A binder for this site on a YafQ family toxin, from a gammaproteobacterial type II toxin-antitoxin system, faces a mixed chemical problem. Basic side chains, acidic side chains and leucines lie close together across helices, strands and loops, so covering the nonpolar surface means accommodating charges of both signs.

The target sequence is: MKNKLRILKPSNQFKRDLKKYLTETISSDYLVVMSCLLKDEIIPEKYRDHALTGDLKGCRDCHIKPDLVLIYRDTGERIELLRLGSHSELF

The starting design, an antibody Fv and the first lead, is: VH: EVQLVESGGGVVQPGRSLRLSCAASGFIFEDYNMHWVRQAPGRGLEWVAVIIQQLNEIHYVDSVKGRFTISRDNSKNTLYLQMNSLRAEDTAVYFCASSNFTRESALNYWGQGTLVTVSS VL: DIQMTQSPSSLSASVGDRVTITCRASQSVGKHLNWYQQKPGKAPNLLIFAASKLHSGVPSRFSGSGSGTEFTLTISSLQPEDFAAYYCLQNLEKPNTFGQGTRLEIK

The predicted pose of the binder on its target:
Amino acid sequence: MKNKLRILKPSNQFKRDLKKYLTETISSDYLVVMSCLLKDEIIPEKYRDHALTGDLKGCRDCHIKPDLVLIYRDTGERIELLRLGSHSELF
Amino acid sequence: EVQLVESGGGVVQPGRSLRLSCAASGFIFEDYNMHWVRQAPGRGLEWVAVIIQQLNEIHYVDSVKGRFTISRDNSKNTLYLQMNSLRAEDTAVYFCASSNFTRESALNYWGQGTLVTVSS
Amino acid sequence: DIQMTQSPSSLSASVGDRVTITCRASQSVGKHLNWYQQKPGKAPNLLIFAASKLHSGVPSRFSGSGSGTEFTLTISSLQPEDFAAYYCLQNLEKPNTFGQGTRLEIK
Repeated sequence: MKNKLRILKPSNQFKRDLKKYLTETISSDYLVVMSCLLKDEIIPEKYRDHALTGDLKGCRDCHIKPDLVLIYRDTGERIELLRLGSHSELF
Repeated sequence: EVQLVESGGGVVQPGRSLRLSCAASGFIFEDYNMHWVRQAPGRGLEWVAVIIQQLNEIHYVDSVKGRFTISRDNSKNTLYLQMNSLRAEDTAVYFCASSNFTRESALNYWGQGTLVTVSS
Repeated sequence: DIQMTQSPSSLSASVGDRVTITCRASQSVGKHLNWYQQKPGKAPNLLIFAASKLHSGVPSRFSGSGSGTEFTLTISSLQPEDFAAYYCLQNLEKPNTFGQGTRLEIK
């Protein structure tokens, strides 16, 4: 039996975003969301995970915290981490 | 200050090729989607192509598919449009334009345009 | 492809007038609708994005409304510098498509 985890691949833009939020990487909410993505598990409803439209079609928006948004794309084989930031920074 | 500057326009015969360039400055080029929009003389605007780097997507209007190729060189902050098999109906001012990858997906920065004339 | 139809194709108005330009989509575009202004011999400029959000630096006399298939651009008090062509653009689907344009002339 294999227990295969998906690959989380950060974009260059995500890496720059992340530097502003390094302490969040050990928060329980951040770890829960990343664990769900890694294991291909359903993200809890409290994080309001949903599909985006328009030029972001194929991407998803997840609220790790009420004002901390993750934009990502699920390709099946891997999770592309695209943006991380407050709603005002991203939208 | 954001600037987009197109170059490479000119007069060519049908069936020939041109390569347009768009030099960008004043923003992190790799973070932006880049578009080509054209306007035939006395006519309205027509969206031509986009390159969406974060998603590895390229899209074209049907009338140019197979003939035009959009590309970019992030090390030179430059967008390109290779136009092959040019036709008279490709005659237009060609603008480059940028859009932010996230929710401000509108074309927020524009160049001045470069004129392409395809005539015998 | 989503077709965008603007009305009117042209209009004349006086300084101080309220002007409304309409854009209709052949199928729903949600709020993925932008408005652009183009002055003669110049590149377009963004006015409104996401149907109703004013772009930075755009005068507050410009406003946008609508969703789905019907959208309006309103200029509440027309100024001489507003003489231009106006275009809507849908950015829900590729290819993105412009309306045919509206030419606004100052009387």

Numbering runs sequentially along each chain rather than by an antibody scheme. All structures and effects on binding here come from a predictive model, not from measurement.

## Variant 1

Heavy-chain Ile52→Thr + light-chain Lys94→Ala is predicted to bind far worse than the starting design, which stays. Ile52, in CDR-H2, only grazes target Asp55, whereas Lys94, in CDR-L3, forms a salt bridge with it. The variant cannot be placed reliably. Losing the charge pair is a plausible cause, but neither substitution is tested alone.

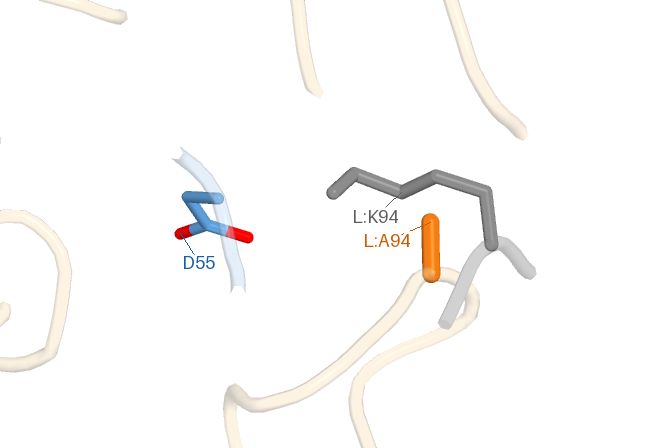
Light-chain Lys94→Ala beside target Asp55, with the old side chain gray, the new one orange and the target blue. Each close-up shows one of several predicted models, with close polar atoms joined by dashes; the text goes by what most predictions agree on, which may be fewer bonds.

## Variant 2

Light-chain Leu92→Glu, in CDR-L3, brings a large predicted gain and becomes the current lead. Leucine merely brushes target Thr53 and Gly54. Glutamate hydrogen-bonds to the Gly54 backbone and engages target Lys57 through a salt bridge and a backbone hydrogen bond. CDR-H3 also adjusts, gaining contacts with target Asp55, Leu56 and Leu90 while losing some packing against Arg83, so the benefit need not be local.

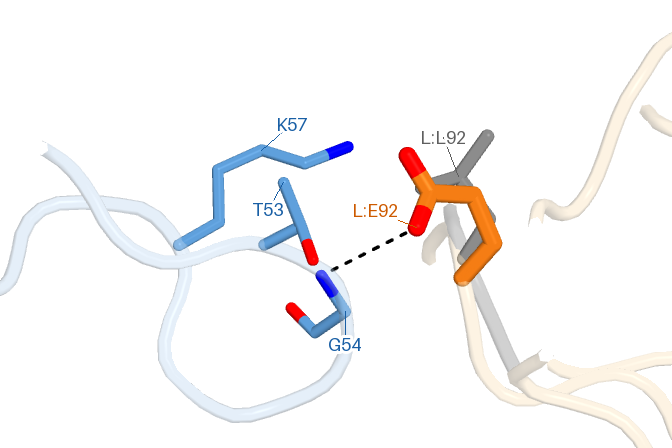
Light-chain Leu92→Glu with target Thr53, Gly54 and Lys57.

## Variant 3

Heavy-chain Glu30→Asp, in CDR-H1, leaves predicted binding about the same and is not kept. The shorter acid gives up a hydrogen bond to target Asn12 and a salt bridge to Arg16, while heavy-chain Arg103 gains contact with target Phe91. The lost interactions appear dispensable or compensated.

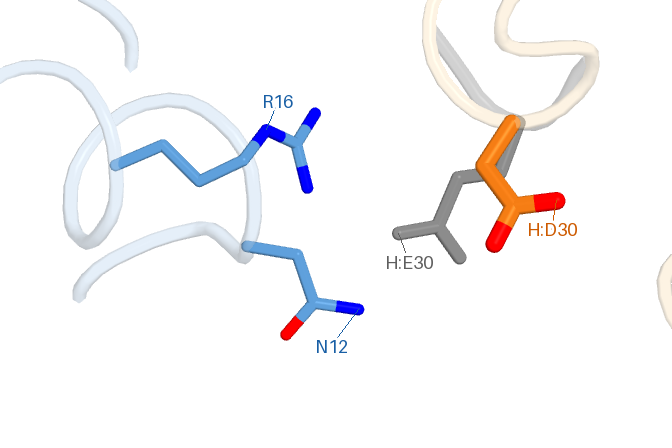
Heavy-chain Glu30→Asp with target Asn12 and Arg16.

## Variant 4

Light-chain Glu92→Asn is computed to be roughly neutral, and glutamate stays. Asparagine only skims target Gly54 and makes none of glutamate's bonds to Gly54 or Lys57. The earlier gain may therefore owe more to replacing leucine than to forming a salt bridge.

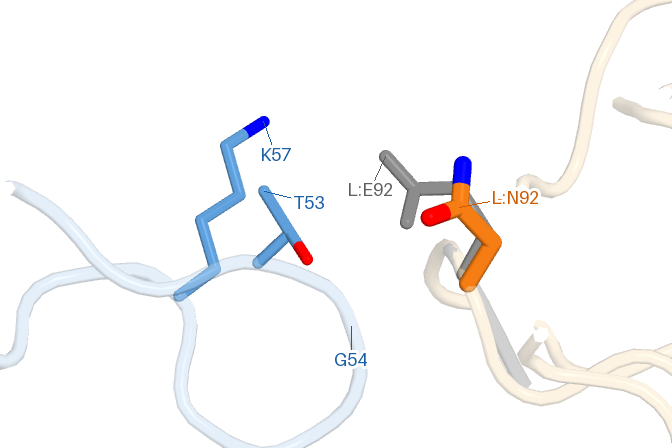
Light-chain Glu92→Asn with target Thr53, Gly54 and Lys57.

## Variant 5

With heavy-chain Ser105→Ala, in CDR-H3, expected affinity hardly changes, and the current lead stands. Alanine still rests against target Asp55 but lacks serine's hydrogen bond to it. Light-chain Lys53 also loses its bond to the target Phe91 backbone. Neither bond seems essential here.

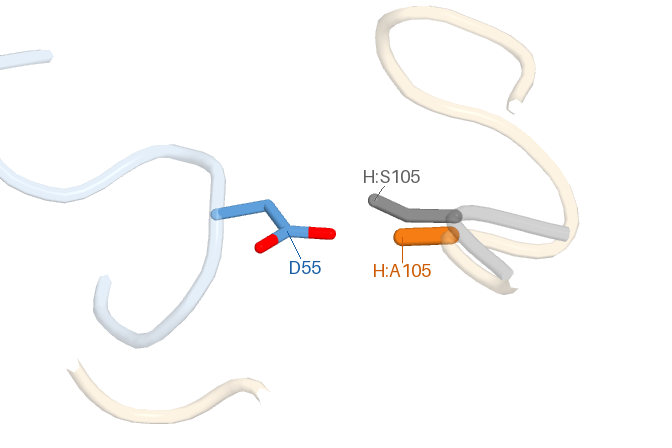
Heavy-chain Ser105→Ala beside target Asp55.

## Variant 6

Heavy-chain Ser105→Thr + light-chain Asn91→Gln + light-chain Lys94→Ile gives a large predicted loss and is dropped. All three original residues bond to target Asp55. Thr105 retains only packing, Gln91 in CDR-L3 loses asparagine's hydrogen bonds, and Ile94 cannot form the salt bridge. Light-chain Glu92 also releases target Lys57. Stripping the aspartate of several polar partners at once probably costs more than removing one.

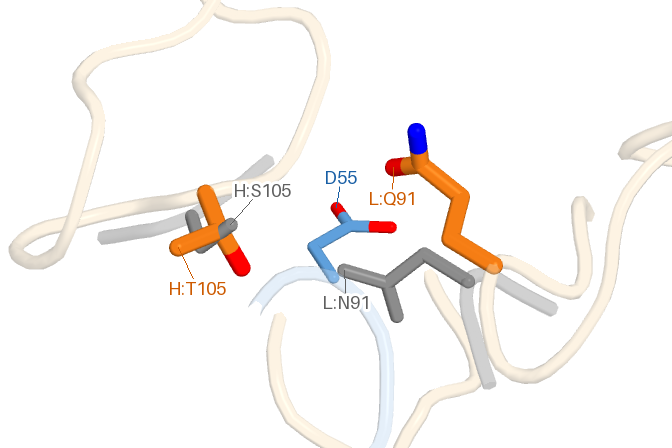
Light-chain Asn91→Gln + heavy-chain Ser105→Thr around target Asp55.

## Variant 7

Heavy-chain Asn100→Glu + Thr102→Ile + Arg103→Glu, all in CDR-H3, is predicted to bind better and becomes the current lead. Position 100 has no steady target contact before or after. Thr102 touches target Leu56 and Ile71 and hydrogen-bonds to Arg83 and the Leu90 backbone, whereas isoleucine simply lies against Leu90.

Glu103 keeps the main-chain bond to target Leu90, adds hydrogen bonds to Thr53, and nestles against Leu52 and Phe91. Elsewhere, heavy-chain Phe101 gains a backbone hydrogen bond to target Arg83, while heavy-chain Glu57 loses its salt bridge to target Arg73. The loop seems better seated overall, though no single substitution can be credited.

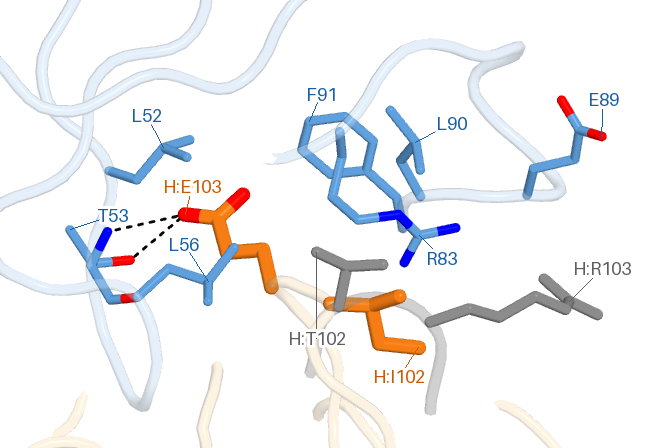
Heavy-chain Arg103→Glu + Thr102→Ile near target Leu52, Thr53, Leu90 and Phe91, with the old binder laid onto the new pose.

## Variant 8

Light-chain Asn91→Ser makes the design much less likely to bind, by the model, and is rejected. In the current lead, asparagine only lightly touches target Gly54 and Asp55, and serine does the same. The contacts do not explain this result.

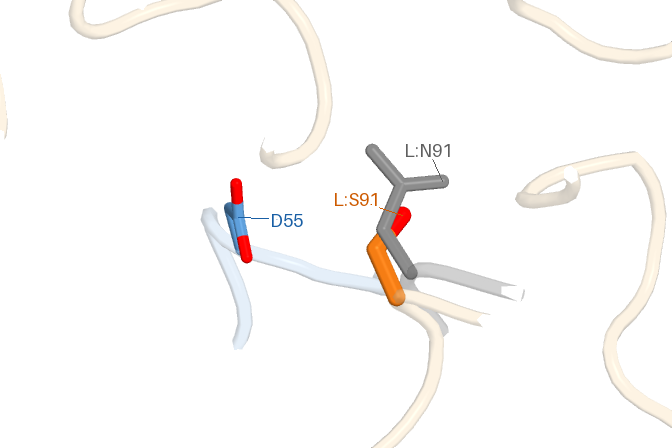
Light-chain Asn91→Ser beside target Asp55.

## Variant 9

Heavy-chain Asp31→Ser + heavy-chain Glu57→Ile + light-chain Asn96→Gln is computed to be strongly unfavorable and is set aside. Two marginal contacts become closer: Ile57 in CDR-H2 meets target Arg73 and Leu82, and Gln96 in CDR-L3 hydrogen-bonds to target Asp55. However, the pose shifts. In CDR-H1, Ser31 loses aspartate's contact with target Gln13 and salt bridge to Arg16, and heavy-chain Ile28 and Glu30 also leave that arginine. Releasing this helix may outweigh the new contacts.

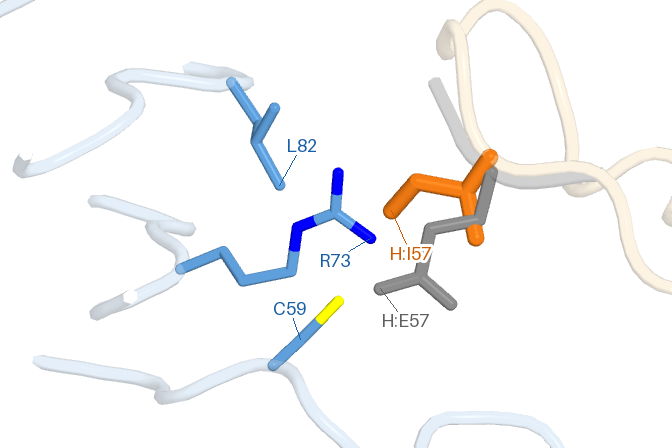
Heavy-chain Glu57→Ile with target Cys59, Arg73 and Leu82, the old binder laid onto the new pose.

## Variant 10

On its own, heavy-chain Asp31→Thr is expected to reduce affinity sharply, so aspartate stays. Threonine has no salt bridge to target Arg16 and scarcely reaches Gln13. Heavy-chain Ile28, Glu30 and Gln54 lose contacts with the same helix, and gains elsewhere do not compensate. The carboxylate at position 31 appears to anchor this edge of the interface.

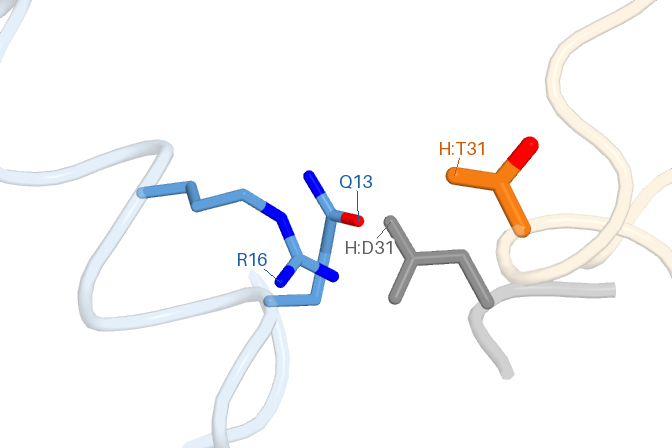
Heavy-chain Asp31→Thr with target Gln13 and Arg16.

## Variant 11

Heavy-chain Ile52→Asp + Phe101→Gly + Ser105→Leu is predicted to bind far worse and is discarded. No dependable complex emerges, so only the old contacts offer clues. Glycine removes the CDR-H3 ring that lies against target Leu56, Leu82 and Arg83. Leucine removes a hydroxyl bonded to target Asp55, and the new aspartate could repel that same acid. Any of these may contribute.

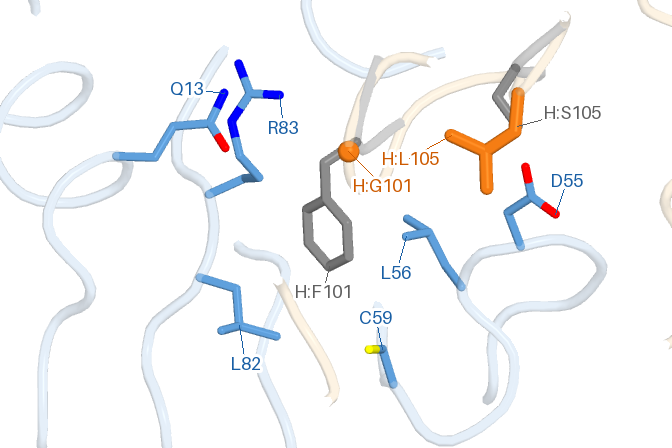
Heavy-chain Phe101→Gly + Ser105→Leu near target Asp55, Leu56, Leu82 and Arg83, with the variant laid onto the earlier pose.

## Variant 12

Heavy-chain Ile28→Leu + Leu55→Ser produces a large predicted loss, leaving the current lead in place. Ile28, in CDR-H1, leans on target Arg16. Leu55, in CDR-H2, covers target Cys59 and Arg73 and makes a backbone hydrogen bond to the latter. The variant's placement is uncertain. A small, polar serine plausibly leaves that patch uncovered, though the altered branching at position 28 may also matter.

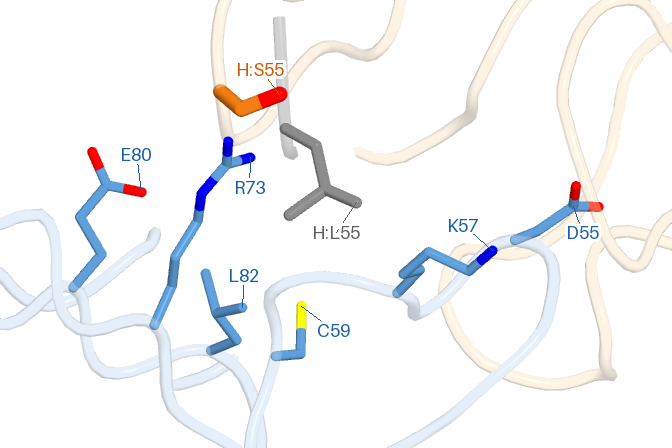
Heavy-chain Leu55→Ser near target Cys59, Arg73 and Leu82.

## Variant 13

Heavy-chain Asn108→Glu + light-chain Glu92→Tyr is expected to enhance affinity, and both substitutions enter the current lead. Position 108, in CDR-H3, has no steady target contact in either form. Tyr92 gives up glutamate's bonds to target Gly54 and Lys57 and only brushes Thr53 and Gly54. Heavy-chain Glu103 gains packing against target Asp61 and Ile71, which suggests an indirect effect, but contacts at the substituted positions do not explain the gain.

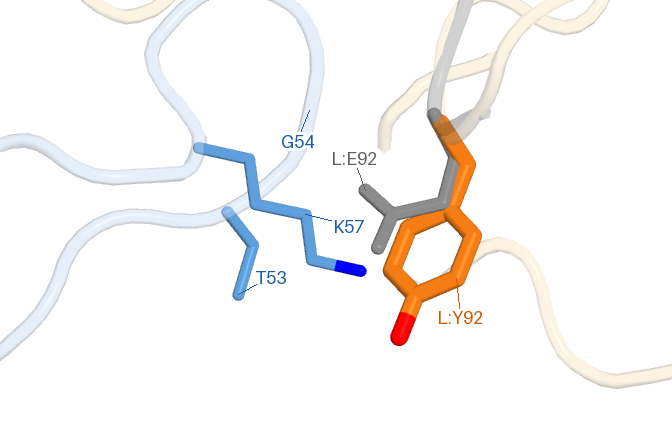
Light-chain Glu92→Tyr with target Thr53, Gly54 and Lys57.

## Variant 14

Heavy-chain Phe101→Asp + Ile102→Leu is far less likely to bind, by the model, and is not adopted. The variant finds no trustworthy pose. Aspartate would put a charge where the ring meets target Leu56 and Leu82, probably a poor exchange even with target Arg83 nearby. Leucine at 102 could also disturb the fit against target Leu90.

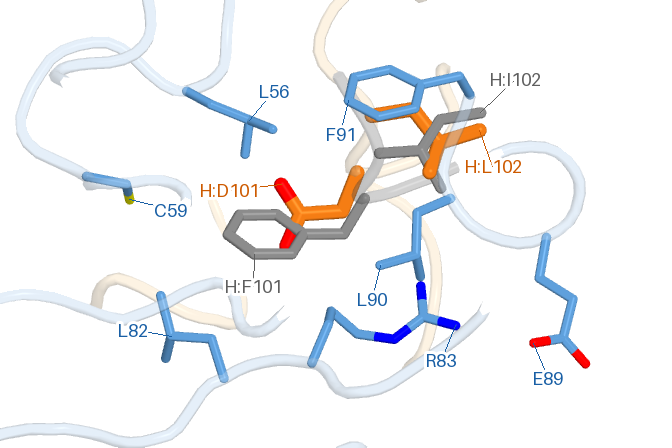
Heavy-chain Phe101→Asp + Ile102→Leu near target Leu56, Leu82, Arg83 and Leu90.

## Variant 15

Heavy-chain Ile28→Gln + Glu30→Lys + Glu104→Ser is computed to be highly unfavorable and is dropped. In the current lead, Ile28 and Glu30 both engage target Arg16, and Glu104 in CDR-H3 rests against target Phe91. The new arrangement cannot be modelled with confidence. Since a shorter acid is tolerated at position 30, repulsion between lysine and the arginine is a likelier cause than the missing salt bridge alone, but the substitutions are not separated.

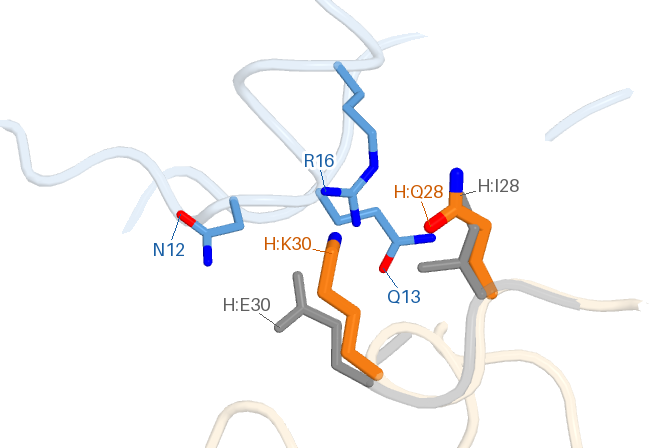
Heavy-chain Glu30→Lys + Ile28→Gln with target Asn12, Gln13 and Arg16, the variant laid onto the earlier pose.

## Variant 16

For heavy-chain Leu55→Trp + light-chain Asn96→Asp, the predicted loss is large, and neither is kept. With no reliable pose, two explanations remain open. Tryptophan may be too bulky for leucine's place against target Cys59 and Arg73, and aspartate may be repelled where asparagine just reaches target Asp55.

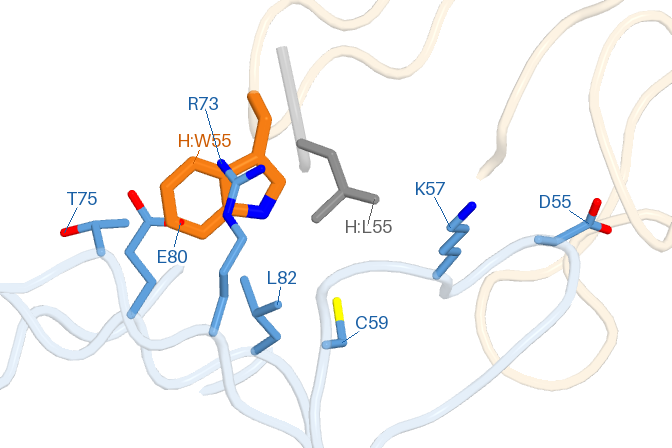
Heavy-chain Leu55→Trp near target Cys59, Arg73 and Leu82, with the variant laid onto the earlier pose.

## Variant 17

Heavy-chain Ile102→Gln + light-chain Asn96→Asp is predicted to bind much worse, and the current lead holds. Glutamine trades packing against target Leu90 for glancing contacts, and heavy-chain Phe101 loses its backbone bond to target Arg83. Light-chain Asp96 puts a negative charge close to target Asp55, where a neutral amide sat. Repulsion would fit both variants carrying this aspartate, although neither isolates it.

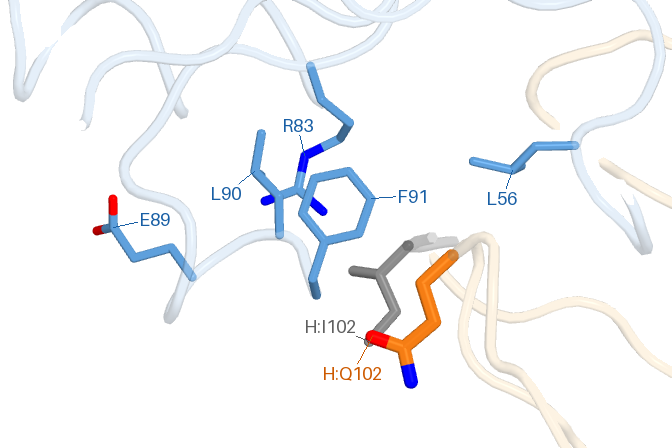
Heavy-chain Ile102→Gln near target Leu56, Arg83, Leu90 and Phe91.

## The resulting design

The best design overall is variant 13, which has a confidently modelled interface and is predicted to bind far better than the start. It carries heavy-chain Asn100→Glu + Thr102→Ile + Arg103→Glu + Asn108→Glu and light-chain Leu92→Tyr.

Its sequence is: VH: EVQLVESGGGVVQPGRSLRLSCAASGFIFEDYNMHWVRQAPGRGLEWVAVIIQQLNEIHYVDSVKGRFTISRDNSKNTLYLQMNSLRAEDTAVYFCASSEFIEESALEYWGQGTLVTVSS VL: DIQMTQSPSSLSASVGDRVTITCRASQSVGKHLNWYQQKPGKAPNLLIFAASKLHSGVPSRFSGSGSGTEFTLTISSLQPEDFAAYYCLQNYEKPNTFGQGTRLEIK

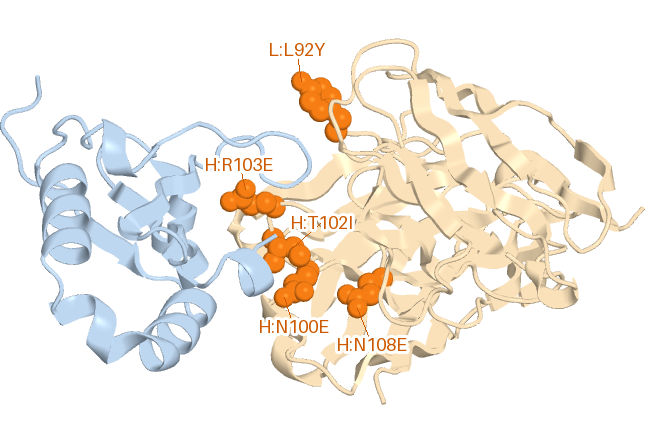
The final complex, with the target pale blue, the binder pale orange and side chains that differ from the start as orange spheres.

The predictions favor nonpolar contacts flanked by matched charges. Heavy-chain Phe101 supplies a ring for target Leu56 and Leu82, heavy-chain Leu55 a medium-sized aliphatic group for target Cys59 and Arg73, and heavy-chain Ile102 a partner for target Leu90. Beside them, heavy-chain Glu103 packs broadly despite lying near the like charge of target Asp61. The evidence for all of these comes from combined substitutions.

Single substitutions support aspartate at heavy-chain 31, facing target Arg16, and asparagine at light-chain 91, beside target Asp55, which also pairs with light-chain Lys94. At light-chain 92, side chains bearing a polar group fare better in the model than leucine, with no need for a salt bridge. The predictions argue against shrinking or charging the nonpolar anchors, removing several partners of target Asp55 together, and placing an acid beside that aspartate or a base beside target Arg16.